Biochemist: A tryptophan on one of the target's helices stands out at this site, with the nanobody's loops gathered around it. The target is a WYL domain-containing protein from Pseudomonas, possibly just one domain of it.

Its sequence is: MELIADVHPQIATLLRETPLSHQQDLSDLPSEDWKRLHAKVPLDRETLWWIFGLNDNIRVHAPQVWVDEIRQRLRSMQAFYLEACPA

The starting nanobody is: QVQLQESGGGLVQPGGSLRLSCTASESSAIIFAMGWYRQISGKERELVARIRRPGSPTDYSDSVKGRFTITRDNTKNTVYLQMNSLKRGDTAVYYCNAALLYNNEALNIWGQGTQVTVSS

How do the two meet?

Structural biologist: Every structure and binding outcome here is computed rather than measured. Numbering runs sequentially along each chain, with no antibody scheme. Your tryptophan is Trp50. In the binder's CDR1, Ile30 rests against it, Ile31 makes a backbone hydrogen bond to it, and Phe32 nestles between it and target Ile11, Leu14, Leu15 and Leu54. Arg53 and Pro54 of CDR2 touch it too, while CDR3 lies along the target helix bearing Gln10. Each round is compared with the reference, the best design so far.

Biochemist: What does the first mutation, Ala99 to Arg in CDR3, do?

Structural biologist: Computed binding goes up. Alanine only grazes target Leu14 and Thr18, whereas arginine reaches target Glu17, lies against it and forms a salt bridge. A long, positive side chain seems to exploit a charge that alanine cannot reach. Arg99 joins the reference.

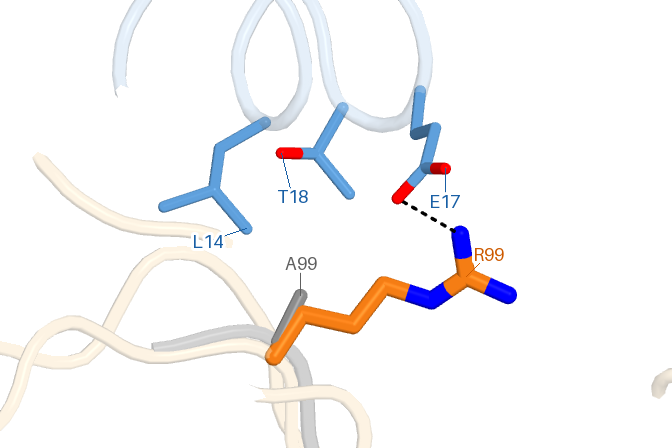
Ala99 to Arg near target Leu14, Glu17 and Thr18, with the old side chain gray, the new one orange and target residues blue. In every panel, a dashed line is a polar contact in that particular model; the description keeps to bonds found in a majority of the models.

Biochemist: And Arg53 to Phe, in CDR2?

Structural biologist: Computed binding holds steady, so Arg53 stays. The arginine pairs with target Glu46 and leans on Trp50, while phenylalanine only brushes target Leu20 and Trp50. That salt bridge apparently adds little, as can happen when water competes for the charges.

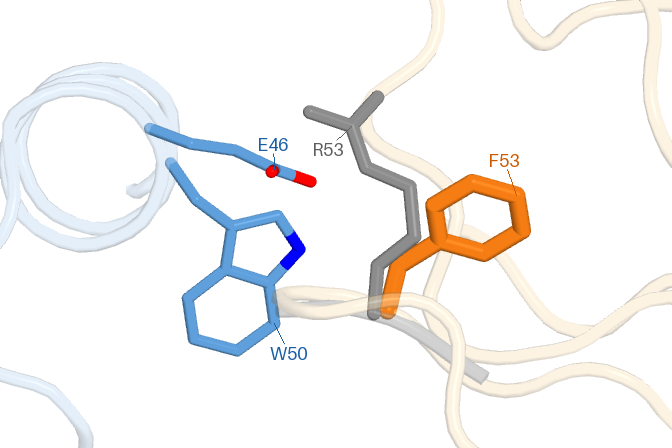
Arg53 to Phe, with target Glu46 and Trp50.

Biochemist: How does Leu101 to Phe fare in CDR3?

Structural biologist: It sends computed binding up and is carried forward. Leucine contacts target Ile11 and Leu54; the ring spreads over target Gln10, Ile11, Leu14 and Asn57. Its broader face probably covers this surface better, even though binder Asn104 loses its backbone hydrogen bond to Gln10.

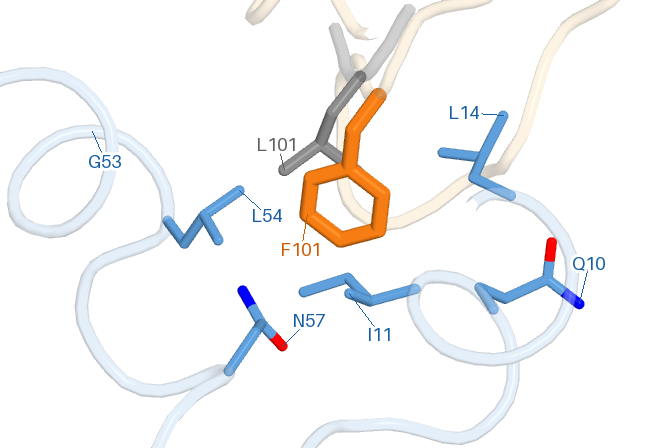
Leu101 to Phe among target Gln10, Ile11, Leu14, Gly53, Leu54 and Asn57.

Biochemist: What about Pro54 to Phe, in CDR2?

Structural biologist: Computed binding goes down, and proline remains. Proline sits against target Leu20, Thr47 and Trp50. Phenylalanine keeps those neighbours and adds target Val41 and Pro42, while binder Pro57 meets target His22 and binder Phe101 meets target Leu54. These gains don't explain the decline, though the bulky ring may fit with some strain.

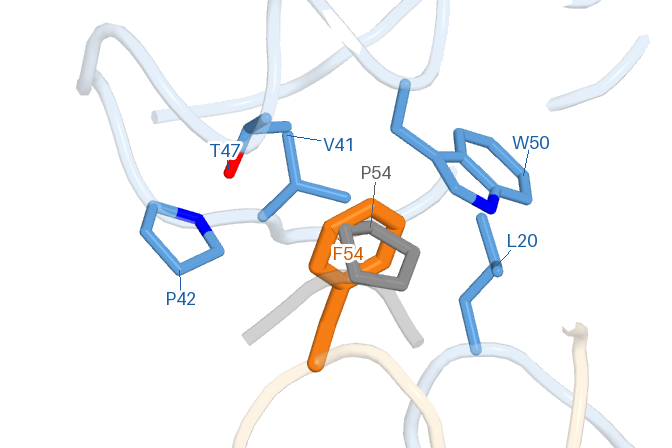
Pro54 to Phe, with target Leu20, Val41, Pro42, Thr47 and Trp50.

Biochemist: And Pro54 to Ser?

Structural biologist: Here computed binding goes down sharply. The variant cannot be placed reliably on the target, so there are no new contacts to read. I infer that a small, polar serine cannot replace proline's nonpolar packing beside target Trp50, and it may loosen the loop too.

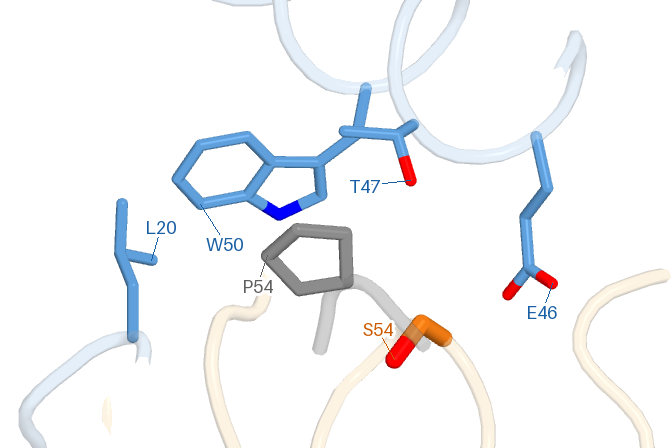
Pro54 to Ser, laid onto the earlier design's pose, with target Leu20, Glu46, Thr47 and Trp50.

Biochemist: The next round takes binder Arg53 to Gly. What happens?

Structural biologist: Computed binding is about the same, and the reference stands. Glycine gives up the salt bridge to target Glu46 and scarcely reaches Trp50, while binder Arg52 settles against target Thr18. The side chain at 53 looks dispensable.

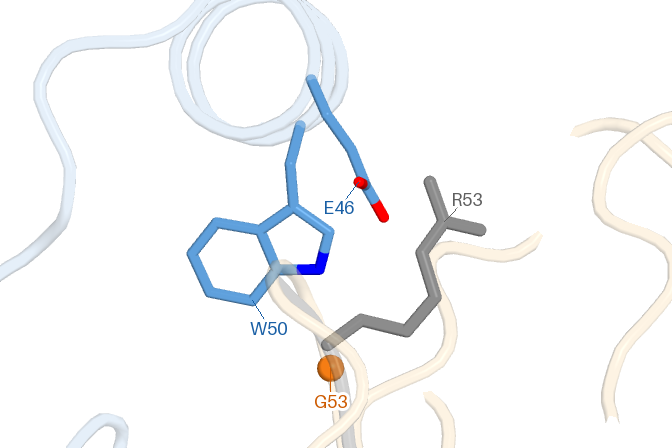
Arg53 to Gly beside target Glu46 and Trp50.

Biochemist: What comes of Ala33 to Gln, in CDR1?

Structural biologist: It brings computed binding down, so alanine stays. Both residues rest on target Thr18, but CDR2's contacts shift. Binder Arg52 loses its hydrogen bond to the backbone of target Pro19. Binder Arg53 trades its Glu46 salt bridge for packing against target Leu20 and a hydrogen bond to that residue's backbone, and binder Pro54 swaps Leu20 for Glu46. The longer side chain may be crowding the neighbouring loop.

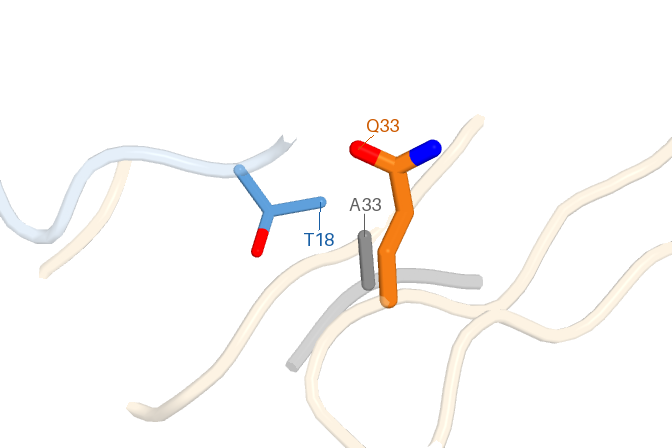
Ala33 to Gln, with target Thr18.

Biochemist: And Asn104 to Leu, in CDR3?

Structural biologist: There is no real change in computed binding, and asparagine is retained. Its hydrogen bond to target Asn57 gives way to glancing contact with target His8, Gln10 and Asn57, which suggests the bond is worth little alone.

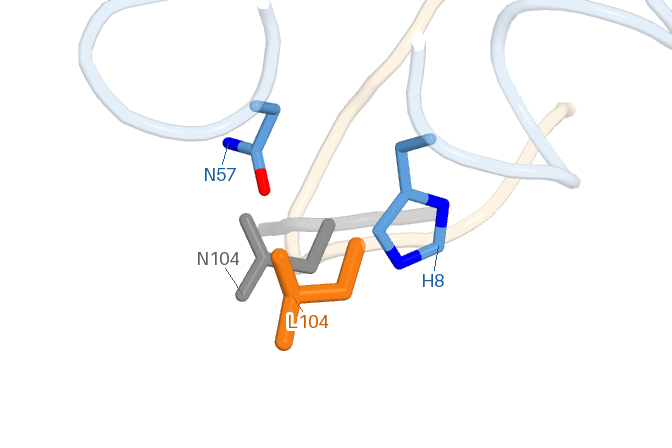
Asn104 to Leu near target His8 and Asn57.

Biochemist: Now two mutations come together, Ile30 to Val in CDR1 and Ser56 to Gly in CDR2. How do they do?

Structural biologist: With the pair, computed binding goes up, and both enter the reference. Valine covers target Trp50, Gly53 and Leu54, just as isoleucine does. Ser56 only skims target Glu46, and glycine has no lasting contact there. Binder Phe101 also picks up target Leu54. A trimmer side chain might let its neighbours settle, or glycine might ease the CDR2 turn, but neither can be credited separately.

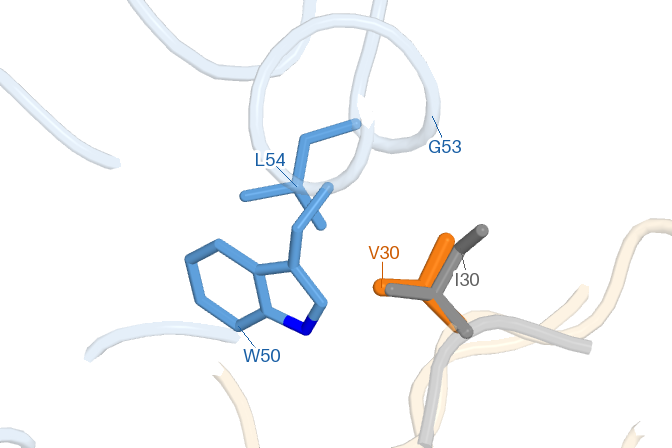
Ile30 to Val against target Trp50, Gly53 and Leu54.

Biochemist: What does Glu105 to Met do in CDR3?

Structural biologist: It leaves computed binding level and is not kept. Either side chain merely grazes target Gln10, so this position probably lies too near the edge for its charge to matter.

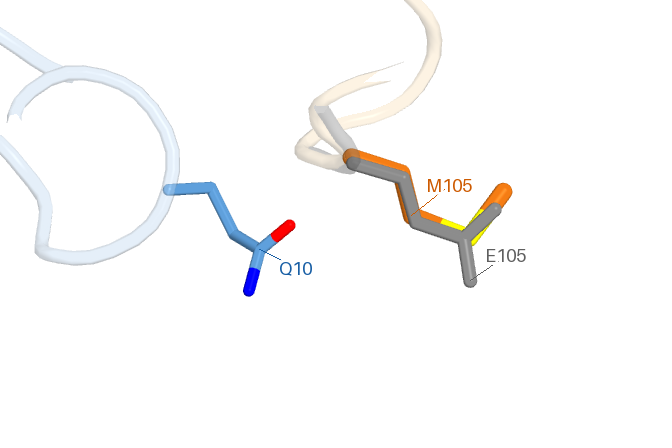
Glu105 to Met, with target Gln10.

Biochemist: Binder Arg53 to Phe comes up again, on the current reference. What is the result?

Structural biologist: Once more computed binding hardly moves, and arginine stays. In this reference it lies on target Trp50 without the salt bridge, and phenylalanine again makes only faint contact with target Leu20 and Trp50. Being near a tryptophan evidently doesn't ensure that a ring will stack on it.

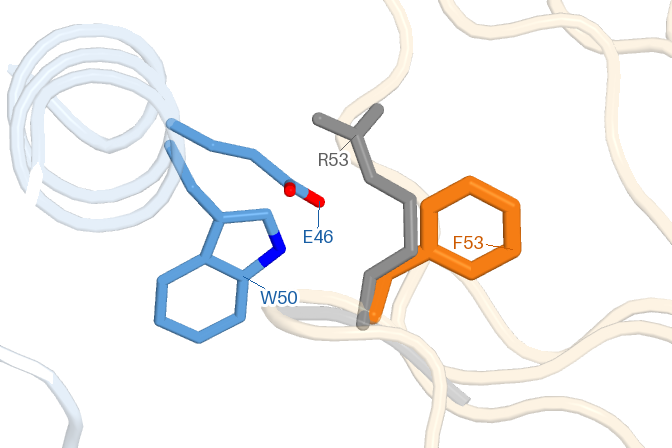
Arg53 to Phe in this round, with target Glu46 and Trp50.

Biochemist: How about Leu100 to Tyr, in CDR3?

Structural biologist: Computed binding goes down, so leucine remains. Both residues have only a light touch on target Leu14, and binder Arg50 gains contact with target Thr18. The contacts don't account for this loss.

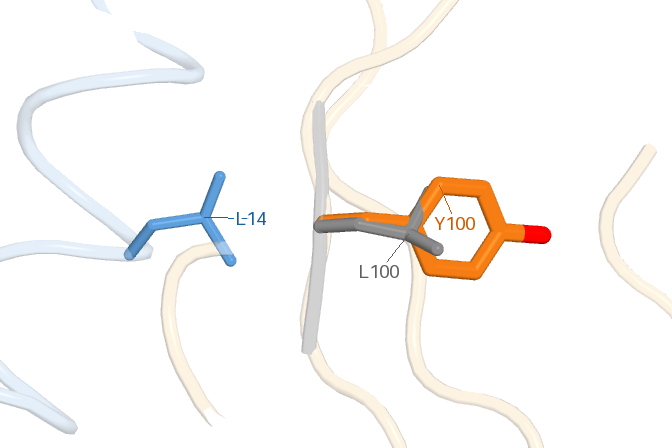
Leu100 to Tyr beside target Leu14.

Biochemist: And Ile31 to Asp, in CDR1?

Structural biologist: That takes computed binding down a long way, and no trustworthy arrangement of the complex emerges. Ile31 bonds to target Trp50 through its backbone, which aspartate could do in principle. Perhaps a charge is costly beside this nonpolar patch, or isoleucine helps hold the loop in shape.

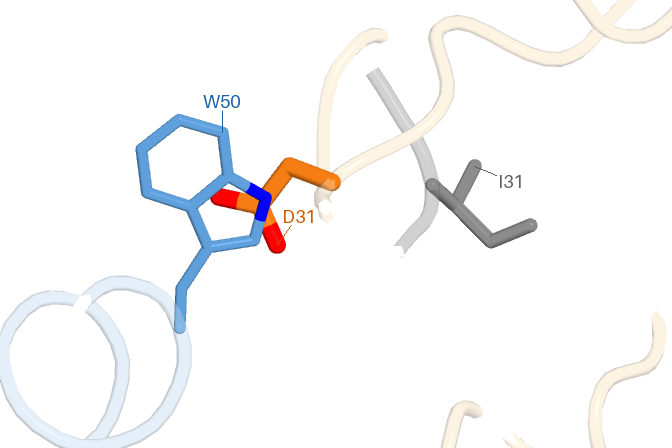
Ile31 to Asp, superimposed on the earlier design's pose, with target Trp50.

Biochemist: Another round combines binder Val30 to Ile with Phe101 to Tyr. What follows?

Structural biologist: Computed binding goes down steeply, and neither is kept. Position 30 still covers target Trp50, Gly53 and Leu54. Tyrosine keeps the ring's contacts with target Gln10, Ile11, Leu14 and Asn57 but loses Leu54. It hydrogen-bonds to Asn57, while binder Asn104 stops doing so. Since earlier references tolerate Ile30, I suspect the added hydroxyl, though this round doesn't separate the two mutations.

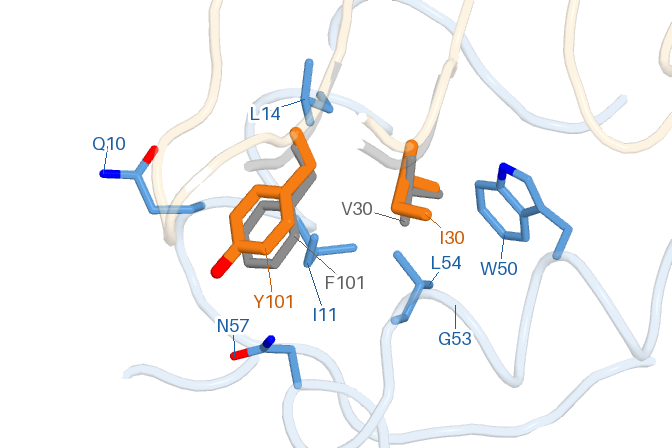
Val30 to Ile and Phe101 to Tyr, with target Gln10, Ile11, Leu14, Trp50, Gly53, Leu54 and Asn57.

Biochemist: What happens with Phe32 to Leu, in CDR1?

Structural biologist: By a wide margin, computed binding goes down. Phenylalanine sits amid target Ile11, Leu14, Leu15, Trp50 and Leu54, and with leucine the binder's position becomes uncertain. Leucine is also hydrophobic, so the ring's size and flat shape are probably what this hollow needs. Phe32 stays.

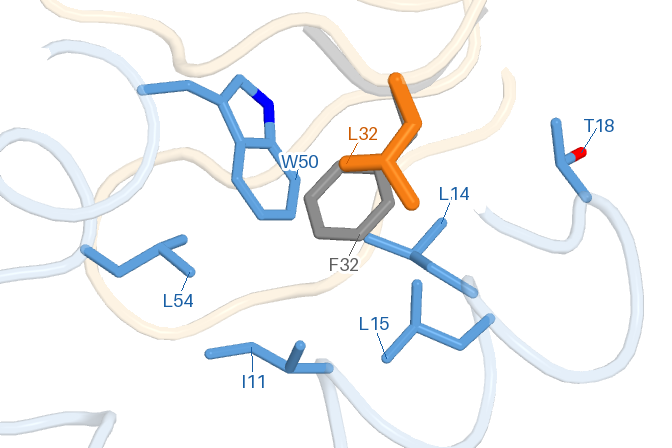
Phe32 to Leu among target Ile11, Leu14, Leu15, Thr18, Trp50 and Leu54.

Biochemist: And Pro54 to Ile, in CDR2?

Structural biologist: Computed binding goes up, making this the reference. Isoleucine touches the same target residues as proline: Leu20, Thr47 and Trp50. Around it, binder Gly56 forms a backbone-to-backbone hydrogen bond with Leu20, and binder Pro57 meets target His22. In the framework, Asn74 gains a hydrogen bond to target Glu46 as Arg72 loses its salt bridge there. Isoleucine may free the loop while supplying a nonpolar group of suitable size, where serine offers too little and phenylalanine too much. Those two appear only alongside Ser56, however, so the comparison is imperfect.

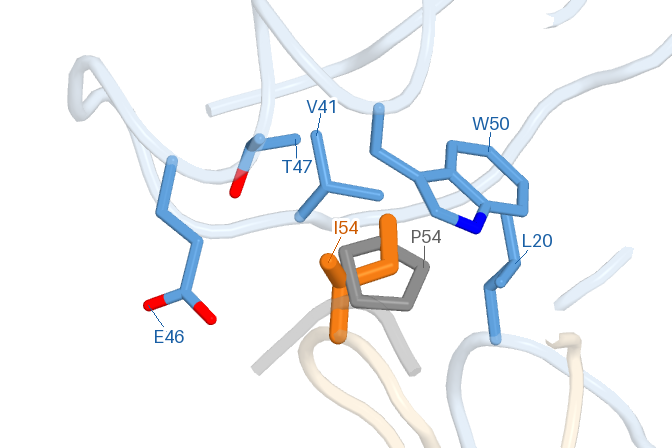
Pro54 to Ile, with target Leu20, Val41, Glu46, Thr47 and Trp50.

Biochemist: Which design comes out best overall?

Structural biologist: That one, carrying Ile30 to Val, Pro54 to Ile, Ser56 to Gly, Ala99 to Arg and Leu101 to Phe. Its computed binding is far above the starting nanobody's, and its interface is predicted with confidence.

Its sequence is: QVQLQESGGGLVQPGGSLRLSCTASESSAVIFAMGWYRQISGKERELVARIRRIGGPTDYSDSVKGRFTITRDNTKNTVYLQMNSLKRGDTAVYYCNARLFYNNEALNIWGQGTQVTVSS

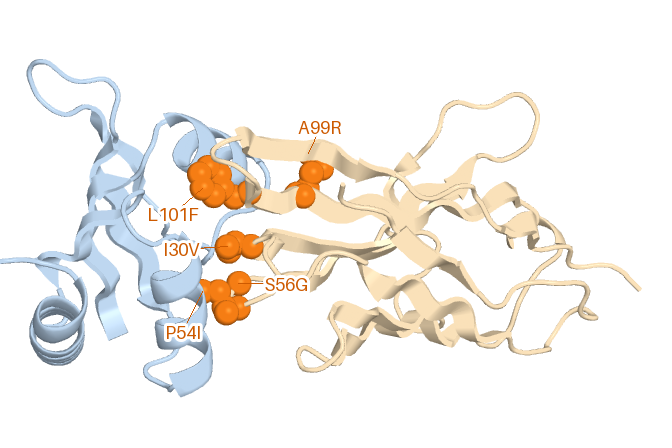
The whole final complex, with the target pale blue, the binder pale orange and side chains that differ from the start as orange spheres.

Biochemist: So what does this target want from a binder?

Structural biologist: The predictions favor closely fitted nonpolar side chains around target Trp50 and the adjoining patch of Ile11, Leu14 and Leu54. On the binder, that means phenylalanine at 32 and 101, a medium-sized hydrophobe such as isoleucine at 54, and isoleucine retained at 31. They also favor arginine at 99 to pair with target Glu17, a small residue at 33, and Val30 together with Gly56. Binder positions 53, 104 and 105 tolerate the replacements tried without benefiting.

They weigh most heavily against aspartate at 31, leucine at 32, serine at 54, and Tyr101 combined with Ile30, and less so against the bulkier Gln33, Phe54 and Tyr100. For predicted binding, how well a side chain fits appears to matter more than how much of the target it touches.